Target, a CarD family transcriptional regulator from Oscillospiraceae (possibly a single domain): MLKKGDVISYGTTGVCKVEGECEQTVKGQKKRYIVLKPVHQINSTLYVPVDNDELKTKFKPLLTGDEIEEIIKEMPEESSLWKESSSERAELYSQVLESGDRKRLAQLVRTLYLRQKHLIAKGRHLHSLDERFFKNAENLLFDEFSAVLGISQDEVFDFIETRLSKA

Starting binder, an 81-residue minibinder: GELEFRIRIPNPKAEVYLVTIVLPSGKEVELIVSLREEDDDDDDDGDVRVLDVTIDIEEDPEPFRATVRELTDEEVRRRRR

The predicted pose of the binder on its target:
């Protein structure tokens, strides 16, 4: 049950604050909506219909600090999620984004970071498909880590690297 | 069909706003909307300033996202001409 003031993750929008419920008129009928404010888009408001159970599956609680530590610890162990087929990678990316599986999201971000670093050293770059996902996934992951840990988004990378170097 | 909704602006700093509606398909609809008083609200917010938005779209609009940006007097004049 969502309450005003809750901070949650919503689908591919990311971290949102719950503002409450409202009533709007759609096609001449009054309908109720859950009102979400994305924390990094202060002029944006998302309206999610209360009576649509499929859309409610996209609400996820934020990670805890302990879950973040566990996710970071496991990032290198599953960094081999790379698939040679671009269509298989696109399918995997879509599944991870839709499911809200932050462990797999983090592992893919790490995999893509290392691959990008390797390619840049050889004068190459990621396929555009991978680059789009990498940017989106990194933003989603870092926004949540930032919100939970109370650090700025640009401090998240160093936070992760510090923990990986000590493991 | 028709999507009708109101956006409450509690501390308005402009009279005219650019409202961008993002539909589930990713399609964006932009409107220029002027603030008005809410007429029939008898709760404690009787003097709330609102944007009344109406768009006619063929697809299912739910869920939708509304983004609101203040327009300067110069931007309003340019868009009207």
């Amino acid at each position: 049950m969502l309450k005003k003031g809750d901070v949650i993750s919503y689908g591919t929008t990311g971290v949102c604050k719950v503002e409450g419920e409202c009533e709007q008129t759609v096609k001449g009928q009054k309908k109720r909506y859950i009102v979400l404010k994305p924390v990094h888009q202060i002029n944006s408001t998302l309206y999610v219909p209360v009576d649509n159970d499929e859309l409610k599956t996209k609400f996820k609680p934020l990670l805890t600090g302990d879950e973040i530590e566990e996710i970071i610890k496991e990032m290198p162990e599953e960094s081999s999620l790379w698939k040679e087929s671009s269509s298989e990678r696109a399918e995997l990316y879509s599944q991870v984004l839709e499911s809200g599986d932050r462990k797999r999201l983090a592992q893919l971000v790490r995999t893509l970071y290392l691959r990008q670093k390797h390619l840049i050293a050889k004068g190459r770059h990621l396929h555009s498909l991978d680059e789009r996902f990498f940017k989106n996934a990194e933003n989603l992951l870092f926004d949540e880590f930032s919100a939970v840990l109370g650090i700025s988004q640009d401090e998240v990378f160093d936070f992760i690297e510090t923990r990986l170097s000590k493991a | 069909g028709e999507l009708e909704f109101r956006i409450r602006i509690p501390n308005p700093k402009a009279e005219v706003y650019l409202v961008t509606i993002v539909l589930p398909s990713g399609k964006e609809v932009e409107l220029i909307v002027s603030l008005r008083e809410e007429d029939d609200d008898d709760d404690d917010d009787g003097d709330v300033r609102v944007l009344d938005v109406t768009i006619d779209i063929e697809e299912d609009p739910e869920p939708f996202r509304a983004t609101v940006r203040e327009l300067t007097d110069e931007e309003v004049r340019r868009r009207r001409r």

The site comprises target strand residues around Q24–V26, Y33 and S44–Y47, with loop residues K27 and N43. Binder strand 1 forms backbone hydrogen bonds with target T25 and K27, and binder strand 5 with target N43, T45 and Y47. All structures and binding effects described here are computed, not measured. Substitutions are always in the binder, and each design derives from the parent sequence, the best one so far.

Design 1 substitutes E to H at position 4, F to P at 64 and R to S at 65. E4 pairs with target T25, F64 pairs with target Y47 and packs against it and Y33, and R65 hydrogen-bonds to target Q41. Affinity is estimated to be far below the parent's, and no reliable pose emerges. Proline lacks the amide hydrogen used in strand pairing, which may contribute.

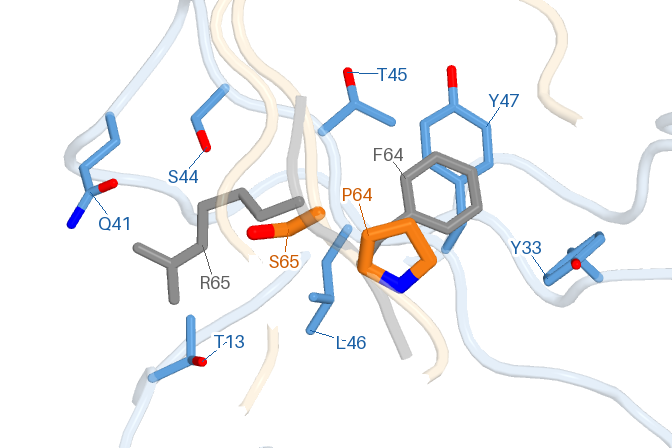
F64P and R65S overlaid on the parent pose near target Y33, Q41 and Y47, with old side chains gray, new ones orange and target residues blue. Here and below, any dashes link polar atoms that lie close in one sampled model; the text goes by what most predictions agree on, which may be fewer bonds.

Design 2 substitutes E to Y at position 2, whose backbone bonds to target K27, and F to V at 64, beside the two target tyrosines. The pair probably impairs binding severely. The complex cannot be modeled with confidence; valine may cover too little of the tyrosines.

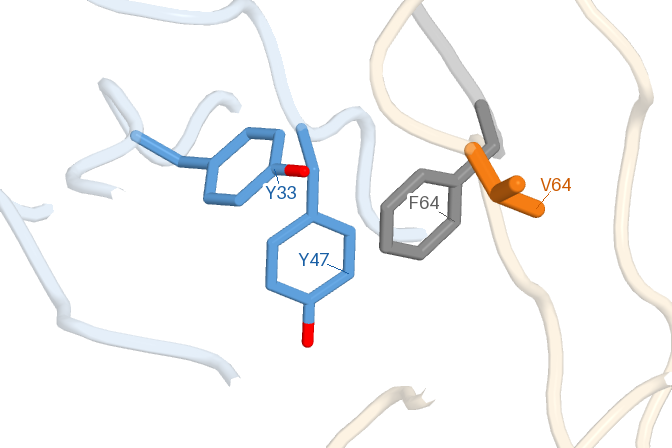
F64V overlaid on the parent pose, with target Y33 and Y47.

Design 3 substitutes G to Y at position 1, which grazes target K27, and P to R at 63, a loop residue resting on target V48 and L55. Modeling suggests a large loss of affinity. No dependable pose results, possibly because a long, charged side chain suits this nonpolar patch poorly.

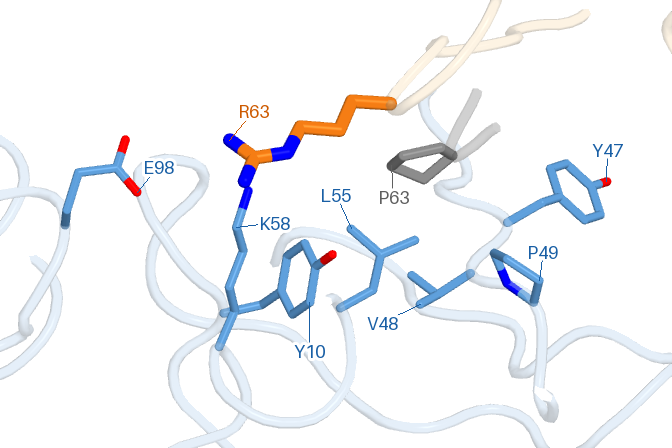
P63R overlaid on the parent pose, near target V48, P49 and L55.

Design 4 substitutes L to V at position 3, in faint contact with target T25 and V26, and F to N at 64, against target Y33 and Y47. The result is predicted to be a much poorer binder than the parent. Its placement is uncertain, and polar asparagine would be a weak replacement for nonpolar packing.

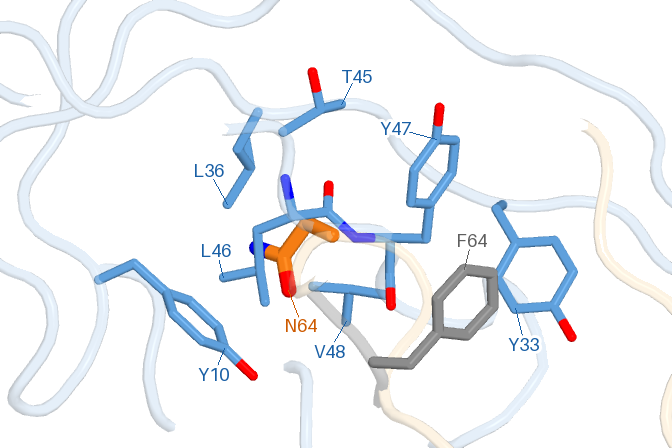
F64N overlaid on the parent pose, near target Y33 and Y47.

Design 5 substitutes F to A at position 5, which lies against target Q24, and F to I at 64, the partner of the tyrosines. Estimated affinity falls far below the parent's, again without a trustworthy pose. Shrinking both side chains may remove too much packing, but their effects cannot be separated.

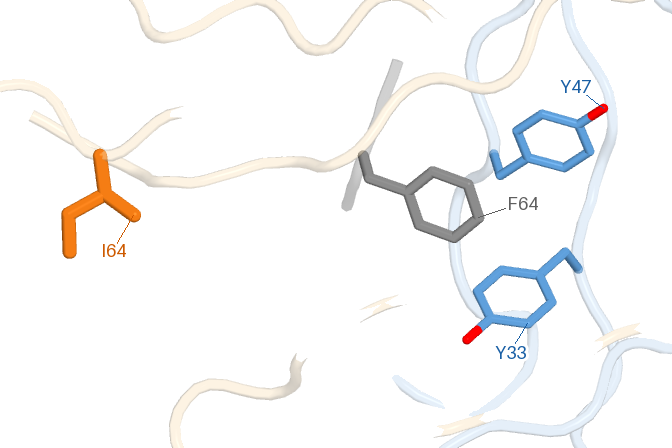
F64I overlaid on the parent pose, with target Y33 and Y47.

Design 6 substitutes E to K at position 2, E to D at 4 and A to V at 66, whose backbones pair with target K27, T25 and T45, respectively. These probably make little difference to binding. All these bonds persist, V66 reaches target Y47, and binder T67 gains a hydrogen bond to target S44. Backbone pairing plausibly explains the tolerance, even of a charge reversal. The starting sequence remains the parent.

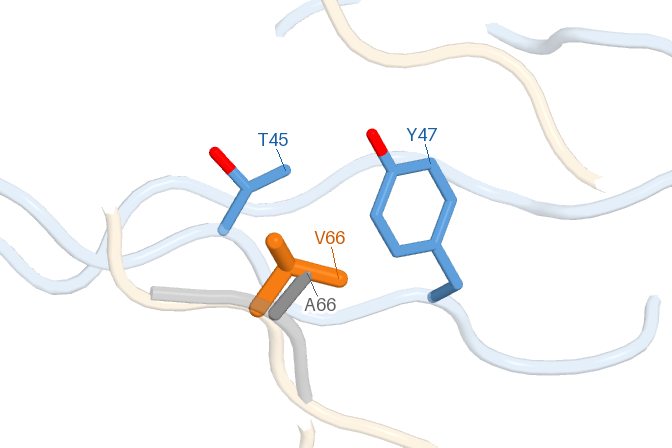
A66V with target T45 and Y47.

Design 7 substitutes E to G at position 62 and E to P at 70. E62 forms a salt bridge with target K31, hydrogen-bonds to Y33 and packs against Y33 and P49; E70 has no stable contact. Modeling indicates a gain in affinity, and this becomes the parent sequence. G62 only skims the target, but binder R6, P63 and R65 gain contacts with target Y47, P49 and L46, respectively. The loop may settle differently, although either substitution could be responsible.

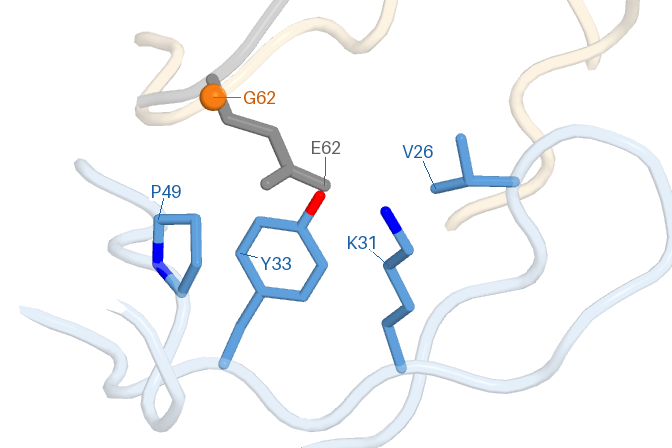
E62G with target K31, Y33 and P49.

Design 8 substitutes F to E at position 5, against target Q24, and E to D at 59, a loop residue without lasting contacts. Relative to the parent, it is a poorer binder by prediction. The pose shifts and neither new residue holds a contact, suggesting that nonpolar packing at position 5 helps seat the binder.

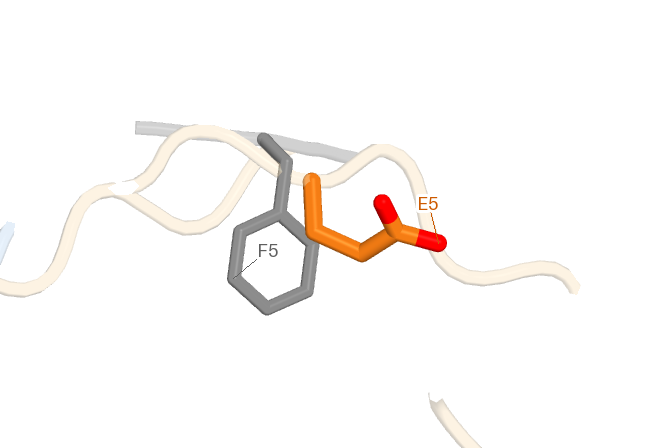
F5E, with the parent binder overlaid on the new pose.

Design 9 substitutes P to A at position 63, on target V48, P49 and L55, and R to L at 65, on target S44 and L46. Its affinity is estimated to exceed the parent's, and both substitutions carry forward. A63 keeps V48 and L55, while L65 keeps both of arginine's partners. Leucine is a natural match for target L46, but the contacts do not clearly explain the gain.

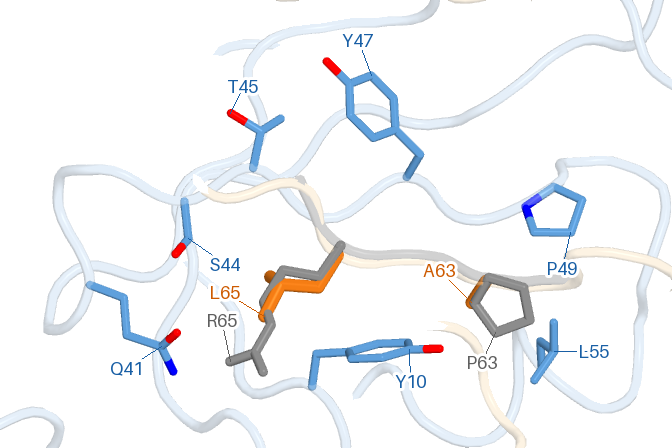
P63A and R65L near target S44, P49 and L55.

Design 10 substitutes A to L at position 66, paired with target T45, and T to L at 67, which packs against target N43 and hydrogen-bonds to S44. This probably impairs binding. L66 adds packing on target T45 and Y47, but L67 only leans on S44, and binder R6 loses its bond to target Y47. Two bulkier side chains may crowd the strand pairing.

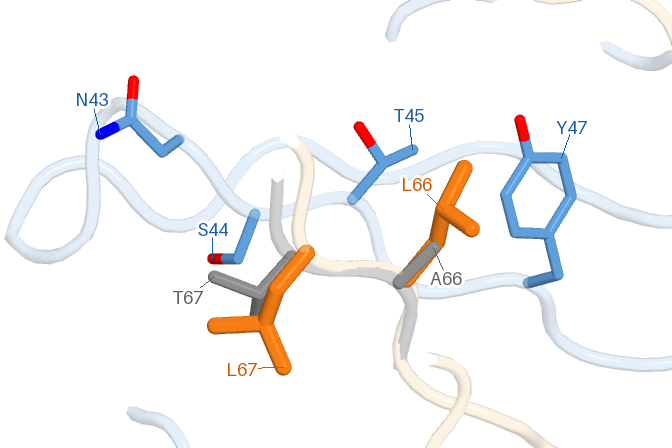
A66L and T67L with target N43, S44, T45 and Y47.

Design 11 substitutes L to R at position 65, on target S44 and L46, and V to L at 68, backbone-bonded to target N43. In the model, the binder retains about the same affinity, and the parent stands. The contacts persist, suggesting that arginine's aliphatic stem can serve much as leucine does.

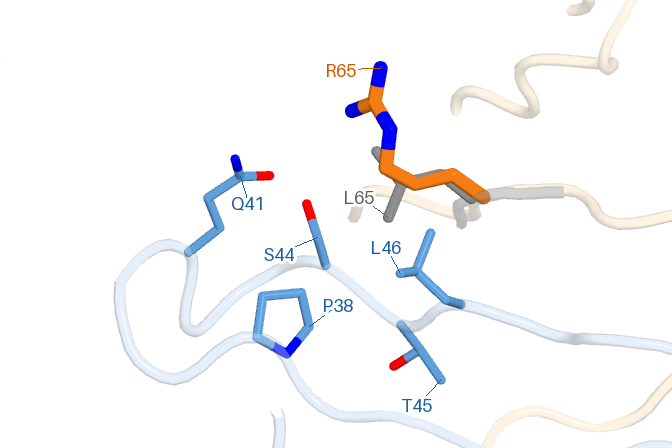
L65R near target S44 and L46.

Design 12 substitutes L to R at position 3, which brushes target T25 and V26, and F to V at 64, on target Y33 and Y47. These make a far poorer predicted binder than the parent. R3 packs on target V26 but places positive charge near K27, while V64 keeps its backbone bond and loses the tyrosine packing. Binder E2 and P61 also lose target K27 and V26, respectively. Both repulsion and lost packing may contribute.

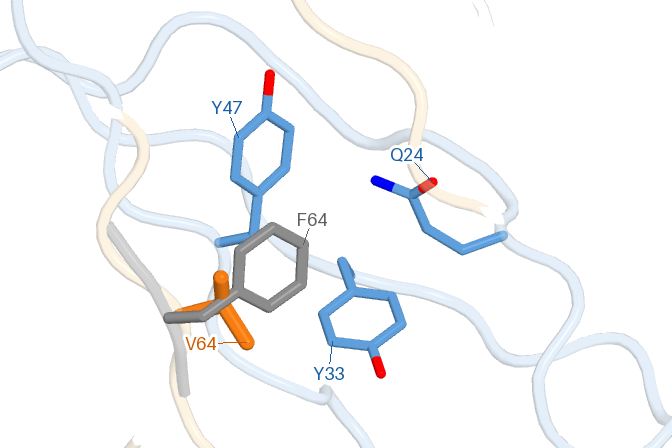
F64V with target Q24, Y33 and Y47.

Design 13 substitutes G to E at position 62, only loosely touching the target around Y33 and P49, and T to V at 67, beside target N43 and S44. Estimated affinity stays close to the parent's, and neither change is kept. E62 does not recover its salt bridge, and V67 loses the S44 hydrogen bond. Neither glycine at 62 nor the hydroxyl at 67 therefore appears essential.

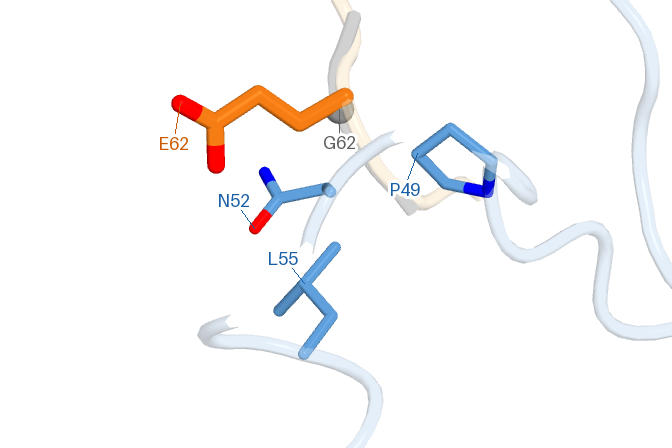
G62E with target P49, N52 and L55.

Design 14 substitutes F to M at position 5, on target Q24; E to V at 30, without a steady contact; and F to I at 64, on the tyrosines. Together they probably improve binding, and this becomes the parent sequence. M5 reaches both Q24 and Y47, and I64 preserves the tyrosine packing and backbone bond, although binder R6, A63 and L65 each lose a contact. Since I64 also occurs in design 5, its value seems to depend on context, perhaps on flexible methionine sharing Y47 with it.

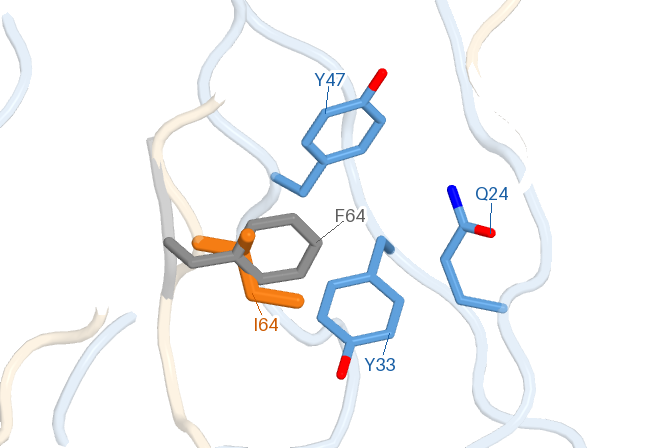
F64I with target Q24, Y33 and Y47.

Design 15 substitutes M to F at position 5, on target Q24 and Y47, and I to V at 7, which lightly touches Y47. Modeling points to a large loss of affinity. F5 keeps both partners and V7 loses its slight contact, which hardly explains so large a drop. A close fit among binder positions 5, 7 and 64 may matter.

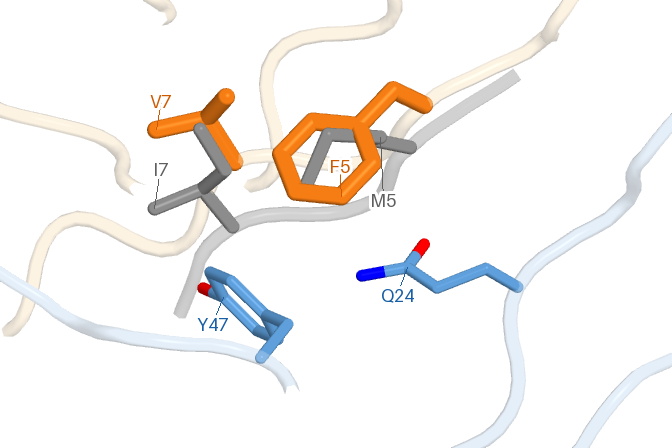
M5F and I7V with target Q24 and Y47.

Design 16 substitutes E to D at position 58 and R to E at 69, in marginal contact with target K27 and N43, respectively. The result is predicted to bind about as well as the parent, which is retained. D58 gains a backbone-mediated hydrogen bond with K27 and E69 stays marginal, consistent with peripheral roles.

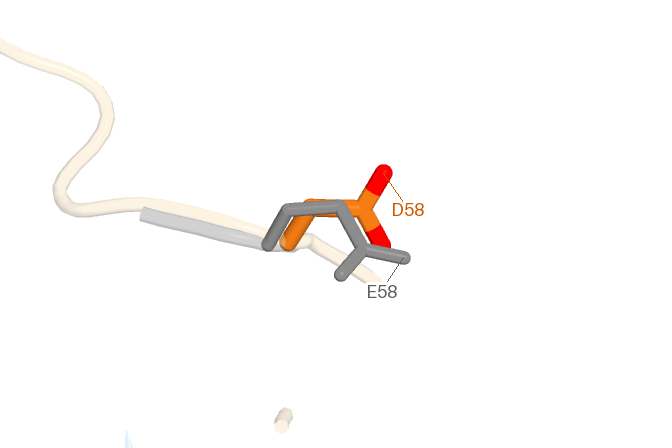
E58D in the binder loop.

The best sequence overall is design 14, carrying F5M, E30V, E62G, P63A, F64I, R65L and E70P. It is predicted to bind far better than the start, with a confidently modeled interface.

Final sequence: GELEMRIRIPNPKAEVYLVTIVLPSGKEVVLIVSLREEDDDDDDDGDVRVLDVTIDIEEDPGAILATVRPLTDEEVRRRRR

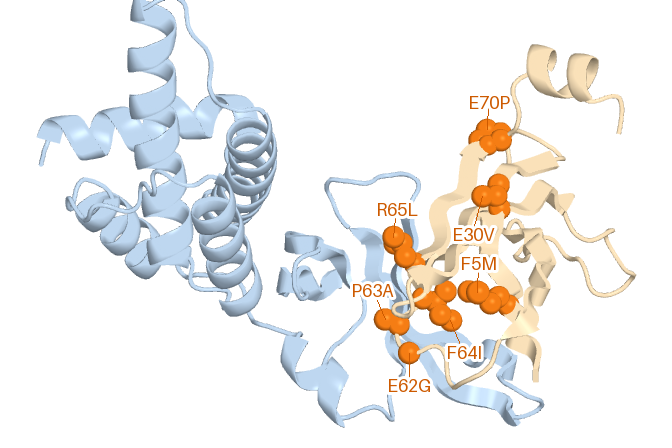
The final complex, with the target pale blue, the binder pale orange and side chains that differ from the start as orange spheres.

The predictions favor a binder that pairs with two stretches of target backbone: positions 2, 4 and 6 with target K27, T25 and Q24, and positions 64, 66 and 68 with target Y47, T45 and N43. Several of these positions tolerate other side chains. Nonpolar packing around target Y33 and Y47 appears more selective, favoring isoleucine at 64 together with methionine at 5 and isoleucine at 7; phenylalanine at both 5 and 64 also supports the pose. Alanine suits position 63, and leucine or arginine at 65 covers target L46. In the final model, binder T67 hydrogen-bonds to target S44, I57 packs on target K27, and D60 forms a salt bridge with target K31.

The predictions disfavor designs with proline, asparagine or valine at 64, alanine or glutamate at 5, arginine at 3 or 63, leucine at both 66 and 67, or F5 with V7 alongside I64. Each was modeled with other substitutions, so these cautions apply most firmly to the combinations tried.